The target is a head-tail adaptor protein from Eubacteriales, and the sequence used may be a single domain of it. The binder is a nanobody of 119 residues.

Target sequence: MAISTISVSIGQLNTPIEIQRFEKQIDDYGFDKSVWKTIARPRCKVDFDDRLIRQILREDGVDTTSVKLFTMRYIANITTKDRIYYKGKEFEIYSIQNINENNRFMRLWGREIEPTS

Starting nanobody: QVKLQESGGGLVQPGESLTLSCAVSVRTILFKEMGWYRQAPGKQREMVASIQLFGETKYLDSVKGRFTVSRDNTKNTVKLQMNSLKPEDTAIYYCNAESSKNFVHHNYWGQGTQVTVSS

Modelled complex:
């Protein structure tokens, strides 16, 4: 089997996003002040890839949202418990790929969450 | 309604291999992480191996190089290849699948399958 190498064009990493982490916080009066805090502001390439999720699930009636693919320089310690904030929308991180396993670039699969208003 | 069914457990001698398999009853849920936990008598349940939707894996240090986790997303199955088994690997092994939507997290567990490595 040939080794597959993924090439990343640095010139396409020009879209700013935020990576956010939930921080639990209770104030002096016992009120819940927990917030999502920005832990990184990388520049990335954003691709649309809703088709991949549909291929995996292969069923009518699947409750899917748009999946976006965020390619960026590698950042250690990002987990699937973190979220992406991009163009006013929040994305759950479903998978994290260390491209070529060399800690240079990474790819995050994000699923847009439904807004609450 | 989501049911996880493990198979492949049993009694083996040290140095032998087993393959655990876990099937999920539904295909309508996107599981962002699947894997295997184990619990030996008198001990807390511990993560043995996990695999993300697109293949990133994590392993308990004591099983690295001996155990391999894999998943087939089209069949919603996860497998654990266990090589070079040791008496210390004796435990009930549980299949686990995690999903979330709008950060509401759901963990699903199988009933467990016994793996016994004789001394």
């Amino acid at each position: 089997m040939a080794i597959s190498t993924i090439s990343v064009s640095i010139g396409q990493l020009n879209t700013p996003i935020e990576i956010q982490r939930f921080e639990k916080q209770i104030d002096d009066y016992g009120f819940d002040k927990s917030v999502w805090k920005t832990i990184a502001r990388p520049r990335c390439k954003v691709d649309f890839d809703d088709r991949l999720i549909r291929q995996i699930l292969r069923e009518d009636g699947v409750d899917t949202t748009s999946v976006k693919l965020f390619t960026m320089r590698y950042i250690a310690n990002i987990t699937t418990k973190d979220r992406i904030y991009y163009k006013g929308k929040e994305f759950e991180i479903y998978s994290i790929q260390n491209i070529n396993e060399n800690n240079r670039f990474m790819r995050l699969w994000g699923r847009e969450i439904e807004p609450t208003s | 309604q989501v049911k996880l069914q493990e198979s492949g457990g049993g009694l083996v001698q040290p140095g032998e291999s087993l393959t655990l398999s876990c099937a999920v009853s539904v295909r309508t849920i996107l599981f962002k992480e699947m894997g295997w936990y184990r619990q030996a008598p008198g001990k807390q349940r511990e993560m043995v191996a996990s695999i993300q939707l697109f293949g990133e894996t994590k392993y308990l240090d004591s099983v690295k190089g001996r155990f391999t986790v894999s998943r087939d997303n089209t069949k919603n199955t996860v497998k654990l290849q266990m090589n070079s088994l040791k008496p210390e690997d004796t435990a009930i092994y549980y299949c686990n699948a995690e999903s979330s939507k709008n950060f509401v997290h759901h963990n699903y567990w199988g009933q467990g399958t016994q793996v016994t490595v004789s001394s």

The site on the target spans a helix around Arg51 to Arg58, strands that include Phe91 to Asn98, and neighbouring loops. Numbering runs sequentially along each chain, not by an antibody scheme, and every mutation is in the nanobody. All structures and outcomes here are computed predictions, and none has been measured in the laboratory.

## Round 1: position 28

The first mutation puts isoleucine in place of Thr28, a CDR1 residue with no lasting target contact. Predicted binding is weaker, so the starting design remains the running best. The variant cannot be placed reliably on the target, and the contacts offer no explanation.

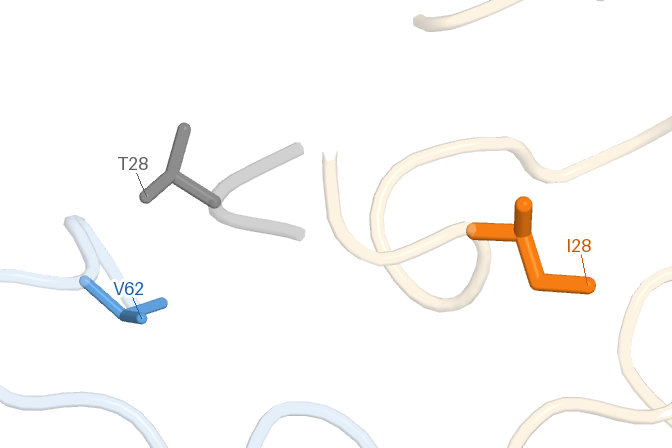
Isoleucine (orange) in place of Thr28 (gray), overlaid on the earlier pose, with target Val62 (blue). Each close-up shows one of several predicted models, with close polar atoms joined by dashes; a bond that most other predictions lack is treated as absent in the text.

## Round 2: positions 30, 32 and 54

This round combines phenylalanine in place of Leu30, leucine in place of Lys32 and tyrosine in place of Phe54. In CDR1, Leu30 rests against target Leu57 and Tyr94, while Lys32 touches Tyr94 and hydrogen-bonds to the target's Thr80 backbone. Phe54, in CDR2, lies against target Leu52, Ile56, Ser95 and Trp109. Predicted affinity falls, and the set is dropped. No dependable complex emerges, and no single mutation can be blamed.

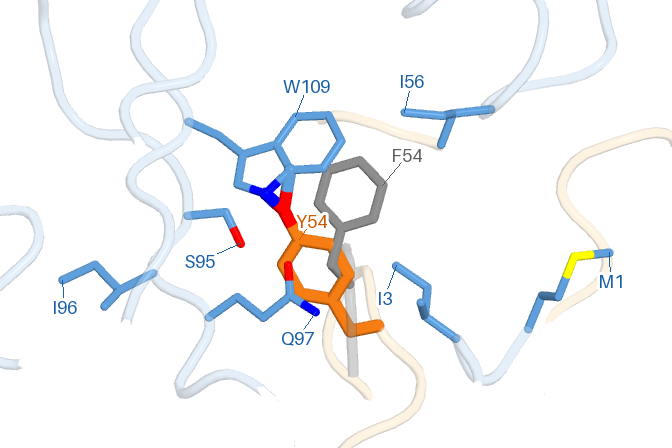
Tyrosine in place of Phe54, with target Ile56, Ser95, Ile96 and Trp109.

## Round 3: positions 30, 54 and 101

The variant has glutamate in place of Leu30, tyrosine in place of Phe54 and histidine in place of Lys101. Leu30 and Phe54 cover largely nonpolar target surface, and Lys101, in CDR3, forms a salt bridge with target Glu114. The combination is predicted to be very harmful and is discarded. Its binding geometry is uncertain. A charge on nonpolar surface could be costly, but that effect is not isolated.

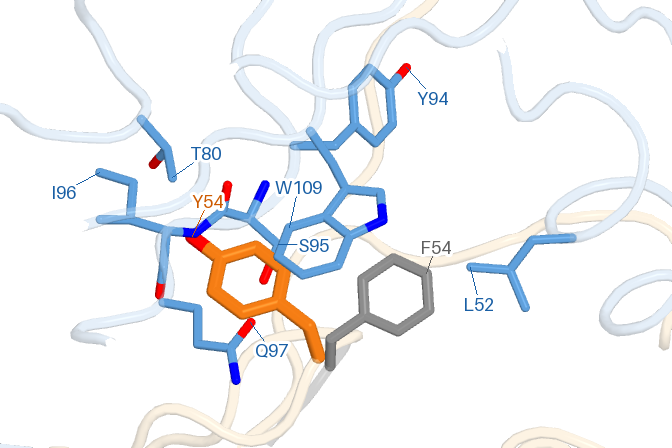
Tyrosine in place of Phe54, overlaid on the earlier pose, with target Leu52, Tyr94, Ser95 and Trp109.

## Round 4: positions 30, 98 and 103

Alanine in place of Leu30 accompanies two CDR3 mutations, glycine in place of Glu98 and isoleucine in place of Phe103. Leu30 touches target Leu57 and Tyr94, Glu98 pairs with target Lys81, and Phe103 sits against target Trp36, Arg83, Glu92 and Ile113. Predicted binding weakens, and the starting design stands. All three side chains shrink, which may remove useful contact, though there is no trustworthy pose to confirm it.

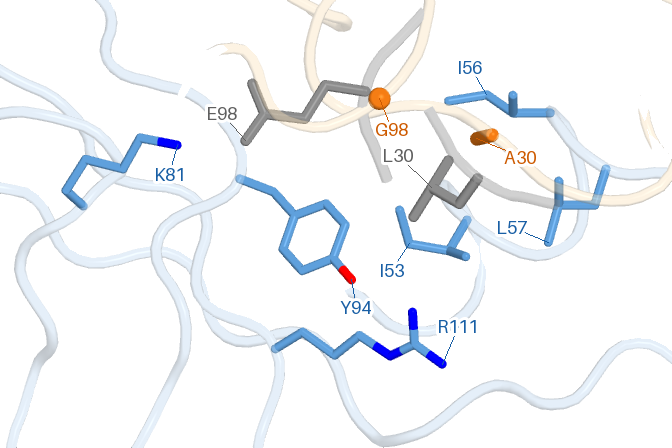
Alanine in place of Leu30 and glycine in place of Glu98, overlaid on the earlier pose, with target Leu57, Lys81 and Tyr94.

## Round 5: position 98

Aspartate in place of Glu98 shortens the side chain that forms the salt bridge with target Lys81. Predicted affinity rises, and the variant becomes the running best. Asp98 itself makes no persistent contact, but binder Lys32, Gln52 and Phe103 gain packing against target Thr80, Ser95 and Lys81, respectively. The shorter acid may let these residues settle closer.

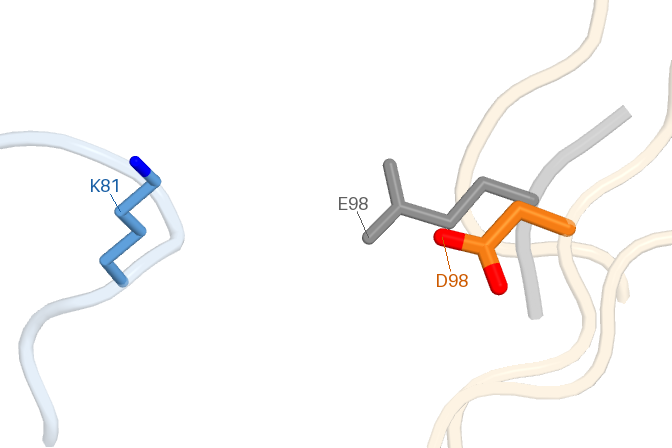
Aspartate in place of Glu98, with target Lys81.

## Round 6: positions 27, 101 and 105

The mutations are lysine in place of Arg27, arginine in place of Lys101 and tyrosine in place of His105. Arg27, in CDR1, hydrogen-bonds to the target's Gln55 backbone and lies against the like-charged target Arg58. Lys101 now sits near target Arg111, and His105, in CDR3, has no regular partner. The set is predicted to be helpful and is carried forward.

Lys27 only grazes Arg58, Arg101 stays near Arg111, and Tyr105 meets target Lys81. Binder Leu30 and Phe54 gain contact with the target helix, while Lys32 and Gln52 lose some of theirs. Reduced repulsion and added aromatic packing are both plausible, but the credit cannot be divided.

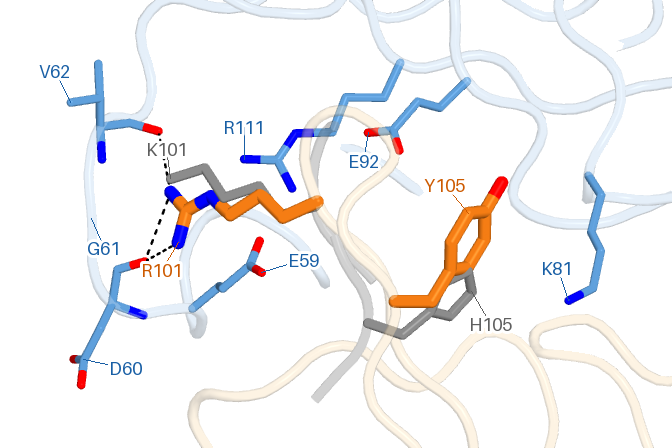
Arginine in place of Lys101 and tyrosine in place of His105, with target Lys81, Glu92 and Arg111.

## Round 7: position 56

Serine goes in place of Glu56, a CDR2 residue that touches target Gln97, hydrogen-bonds to the target's Asn98 backbone and lies near target Glu101. Predicted binding is much weaker, so Glu56 stays. Ser56 only brushes target Ile96, and the recent helix contacts of binder Leu30 and Phe54 disappear. Glutamate's reach apparently outweighs any repulsion from Glu101.

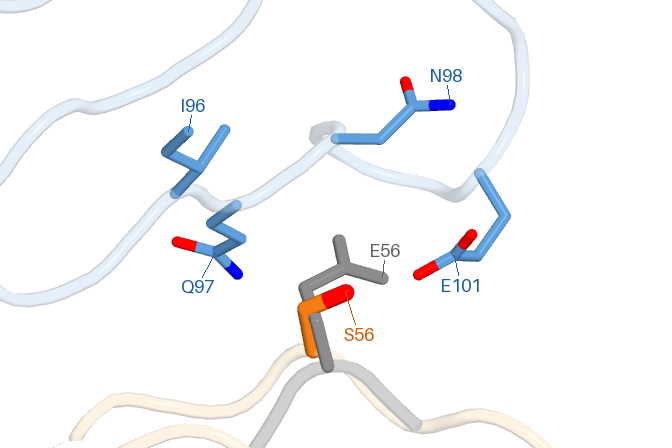
Serine in place of Glu56, with target Ile96, Gln97, Asn98 and Glu101.

## Round 8: position 30

Isoleucine in place of Leu30 reshapes a side chain that now contacts target Gln55 and Tyr94. Predicted binding is stronger, making this the new running best. Ile30 keeps those partners and adds target Ile56 and Glu59. Elsewhere, binder Arg101 gains a hydrogen bond to target Thr65, and Lys32 loses its bond to target Thr80. Branching nearer the backbone probably fits better between the helix and Tyr94.

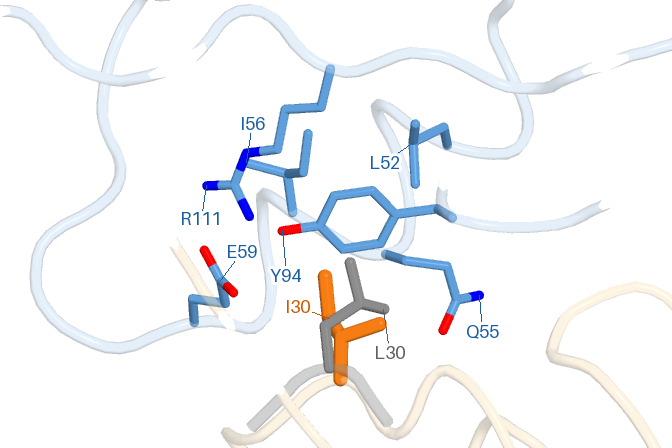
Isoleucine in place of Leu30, with target Gln55, Ile56, Glu59 and Tyr94.

## Round 9: position 52

This round tests leucine in place of Gln52, a CDR2 residue that hydrogen-bonds to target Ser95 and the backbone of target Ile96. Predicted affinity falls sharply, and the mutation is not kept. Leu52 rests against target Thr80 and Ile96, but its side chain cannot form hydrogen bonds. Nonpolar contact seems a poor substitute along this strand.

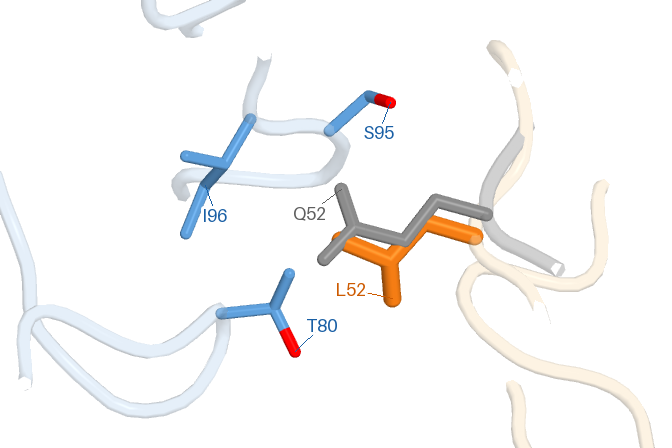
Leucine in place of Gln52, with target Thr80, Ser95 and Ile96.

## Round 10: position 101

The mutation is phenylalanine in place of Arg101. In the running best, this arginine forms salt bridges with target Asp63, Glu92 and Glu114, hydrogen-bonds to target Thr65 and the Glu112 backbone, and lies against target Arg111. The change is predicted to be very harmful, so Arg101 is retained. Phe101 keeps only the packing with Arg111, suggesting that a neutral ring cannot satisfy this acidic cluster.

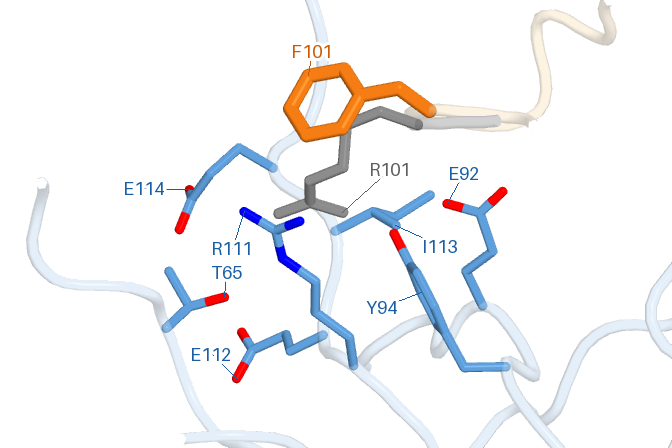
Phenylalanine in place of Arg101, with target Thr65, Glu92, Arg111 and Glu114.

## Round 11: positions 30, 103 and 105

The variant carries arginine in place of Ile30, serine in place of Phe103 and aspartate in place of Tyr105. On the target, the old residues cover the helix and Tyr94, the patch around Trp36 and Ile113, and Lys81, respectively. Predicted binding is far weaker, and the running best is unchanged. No reliable arrangement is found. Losing nonpolar packing in several places is a likely cause, with each mutation's share unknown.

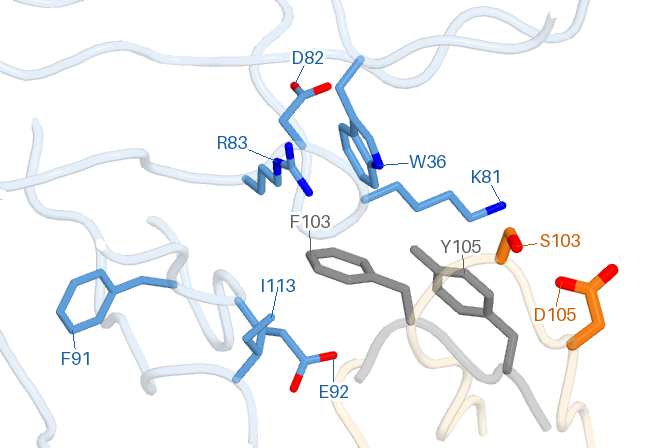
Serine in place of Phe103 and aspartate in place of Tyr105, overlaid on the earlier pose, with target Trp36, Lys81, Arg83 and Ile113.

## Round 12: position 101

Methionine in place of Arg101 puts a long, neutral side chain where arginine pairs with target Asp63, Glu92 and Glu114. Predicted affinity falls, and arginine stays. Met101 makes only glancing contact with target Glu59, Glu92 and Arg111. As with phenylalanine, the missing charge and hydrogen bonds probably account for the loss.

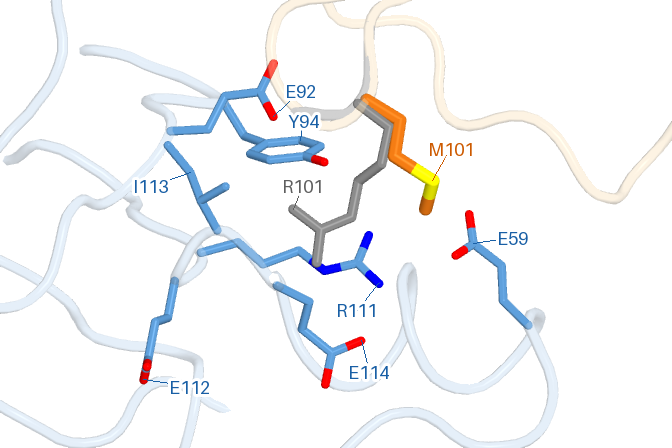
Methionine in place of Arg101, with target Glu59, Glu92, Arg111 and Glu114.

## Round 13: position 30

Arginine in place of Ile30 is now tried alone, where isoleucine meets target Gln55, Ile56, Glu59 and Tyr94. It is predicted to be very harmful and is set aside. The pose is too uncertain to assign contacts, but a long, charged side chain plausibly fits badly where a compact hydrophobic one sits. This mutation alone could account for the outcome of round 11.

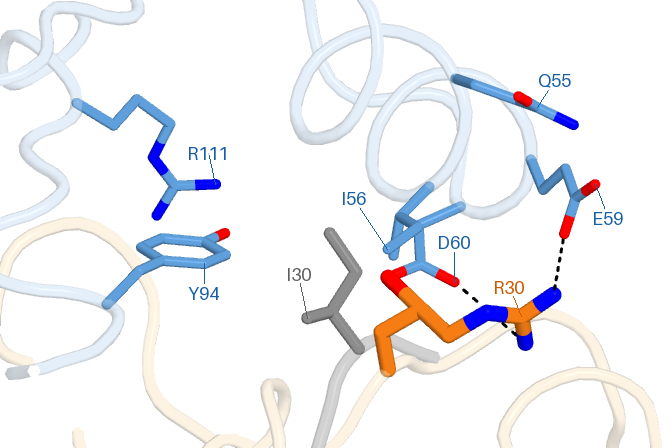
Arginine in place of Ile30, with target Gln55, Ile56, Glu59, Tyr94 and Arg111.

## Round 14: position 52

Glycine in place of Gln52 removes the side chain that bonds to target Ser95 and Ile96. Predicted binding is much weaker, and Gln52 remains. Gly52 has no stable contact, and the packing of CDR1 against the target shifts. The lost hydrogen bonds are again the likely reason.

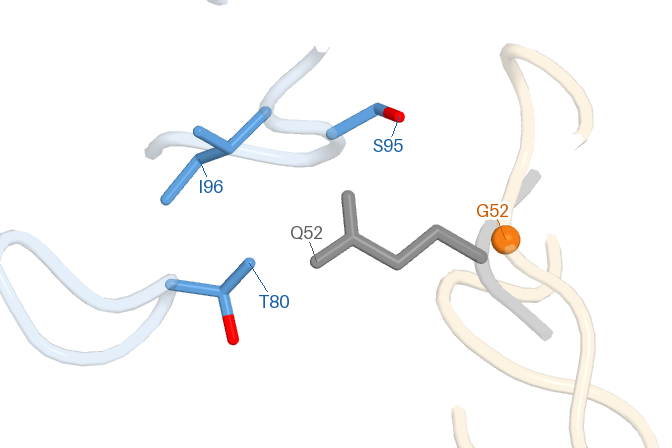
Glycine in place of Gln52, with target Thr80, Ser95 and Ile96.

## Round 15: position 28

Serine goes in place of Thr28, which by now touches target Glu59 and Asp60. The mutation is predicted to be harmless but brings no clear gain, so the running best keeps threonine. Ser28 still reaches Glu59 but not Asp60, and binder Arg101 and Asn102 lose some contact with target Glu114. The threonine methyl group appears to matter little.

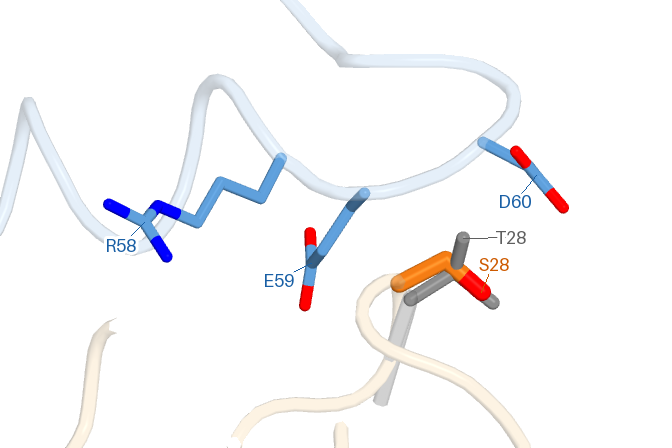
Serine in place of Thr28, with target Arg58, Glu59 and Asp60.

## Round 16: position 52

Alanine in place of Gln52 leaves a methyl group where the amide reaches target Ser95 and Ile96. Predicted affinity falls steeply, and the variant is dropped. Ala52 makes no sustained contact, and binder Ile30 loses target Gln55 and Ile56 while gaining Leu57. Leucine, glycine and alanine differ in size but all lack the amide, which points to hydrogen bonding as the requirement.

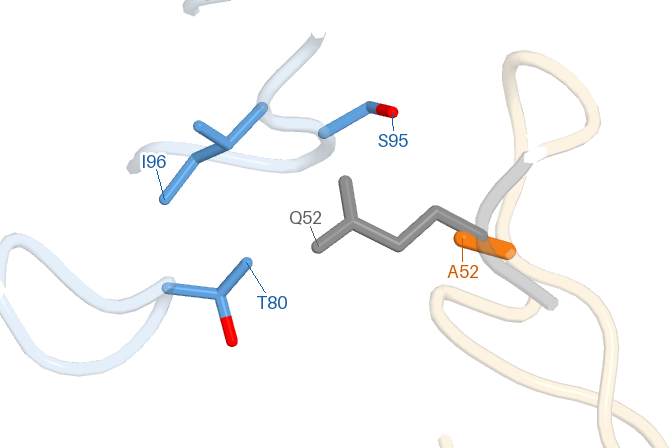
Alanine in place of Gln52, with target Thr80, Ser95 and Ile96.

## The final design and what the target favors

The overall best is the design from round 8: QVKLQESGGGLVQPGESLTLSCAVSVKTIIFKEMGWYRQAPGKQREMVASIQLFGETKYLDSVKGRFTVSRDNTKNTVKLQMNSLKPEDTAIYYCNADSSRNFVYHNYWGQGTQVTVSS

It carries lysine in place of Arg27, isoleucine in place of Leu30, aspartate in place of Glu98, arginine in place of Lys101 and tyrosine in place of His105. Its predicted binding is much stronger than that of the starting design, and its interface is modelled with moderate confidence.

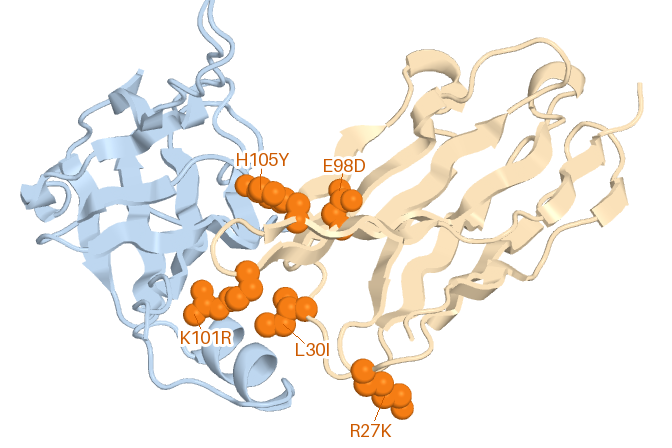
The final complex, with the target pale blue, the binder pale orange and the side chains that differ from the start as orange spheres.

The predictions favor a compact, branched hydrophobic residue at binder position 30, between the target helix and Tyr94. They also favor glutamine at 52 to hydrogen-bond with target Ser95 and Ile96, and arginine at 101 to engage target Asp63, Glu92 and Glu114. Glutamate is preferred to serine at 56, and aspartate to glutamate at 98, although neither position holds a steady contact in the final model. The binder's aromatic Phe54, Phe103 and Tyr105 supply packing, but none is tested alone.

Binder position 28 accepts threonine or serine, whereas isoleucine is disfavored in the starting design. The clearest changes to avoid, by these predictions, are arginine at 30, a nonpolar or absent side chain at 52, serine at 56 and a neutral hydrophobic residue at 101.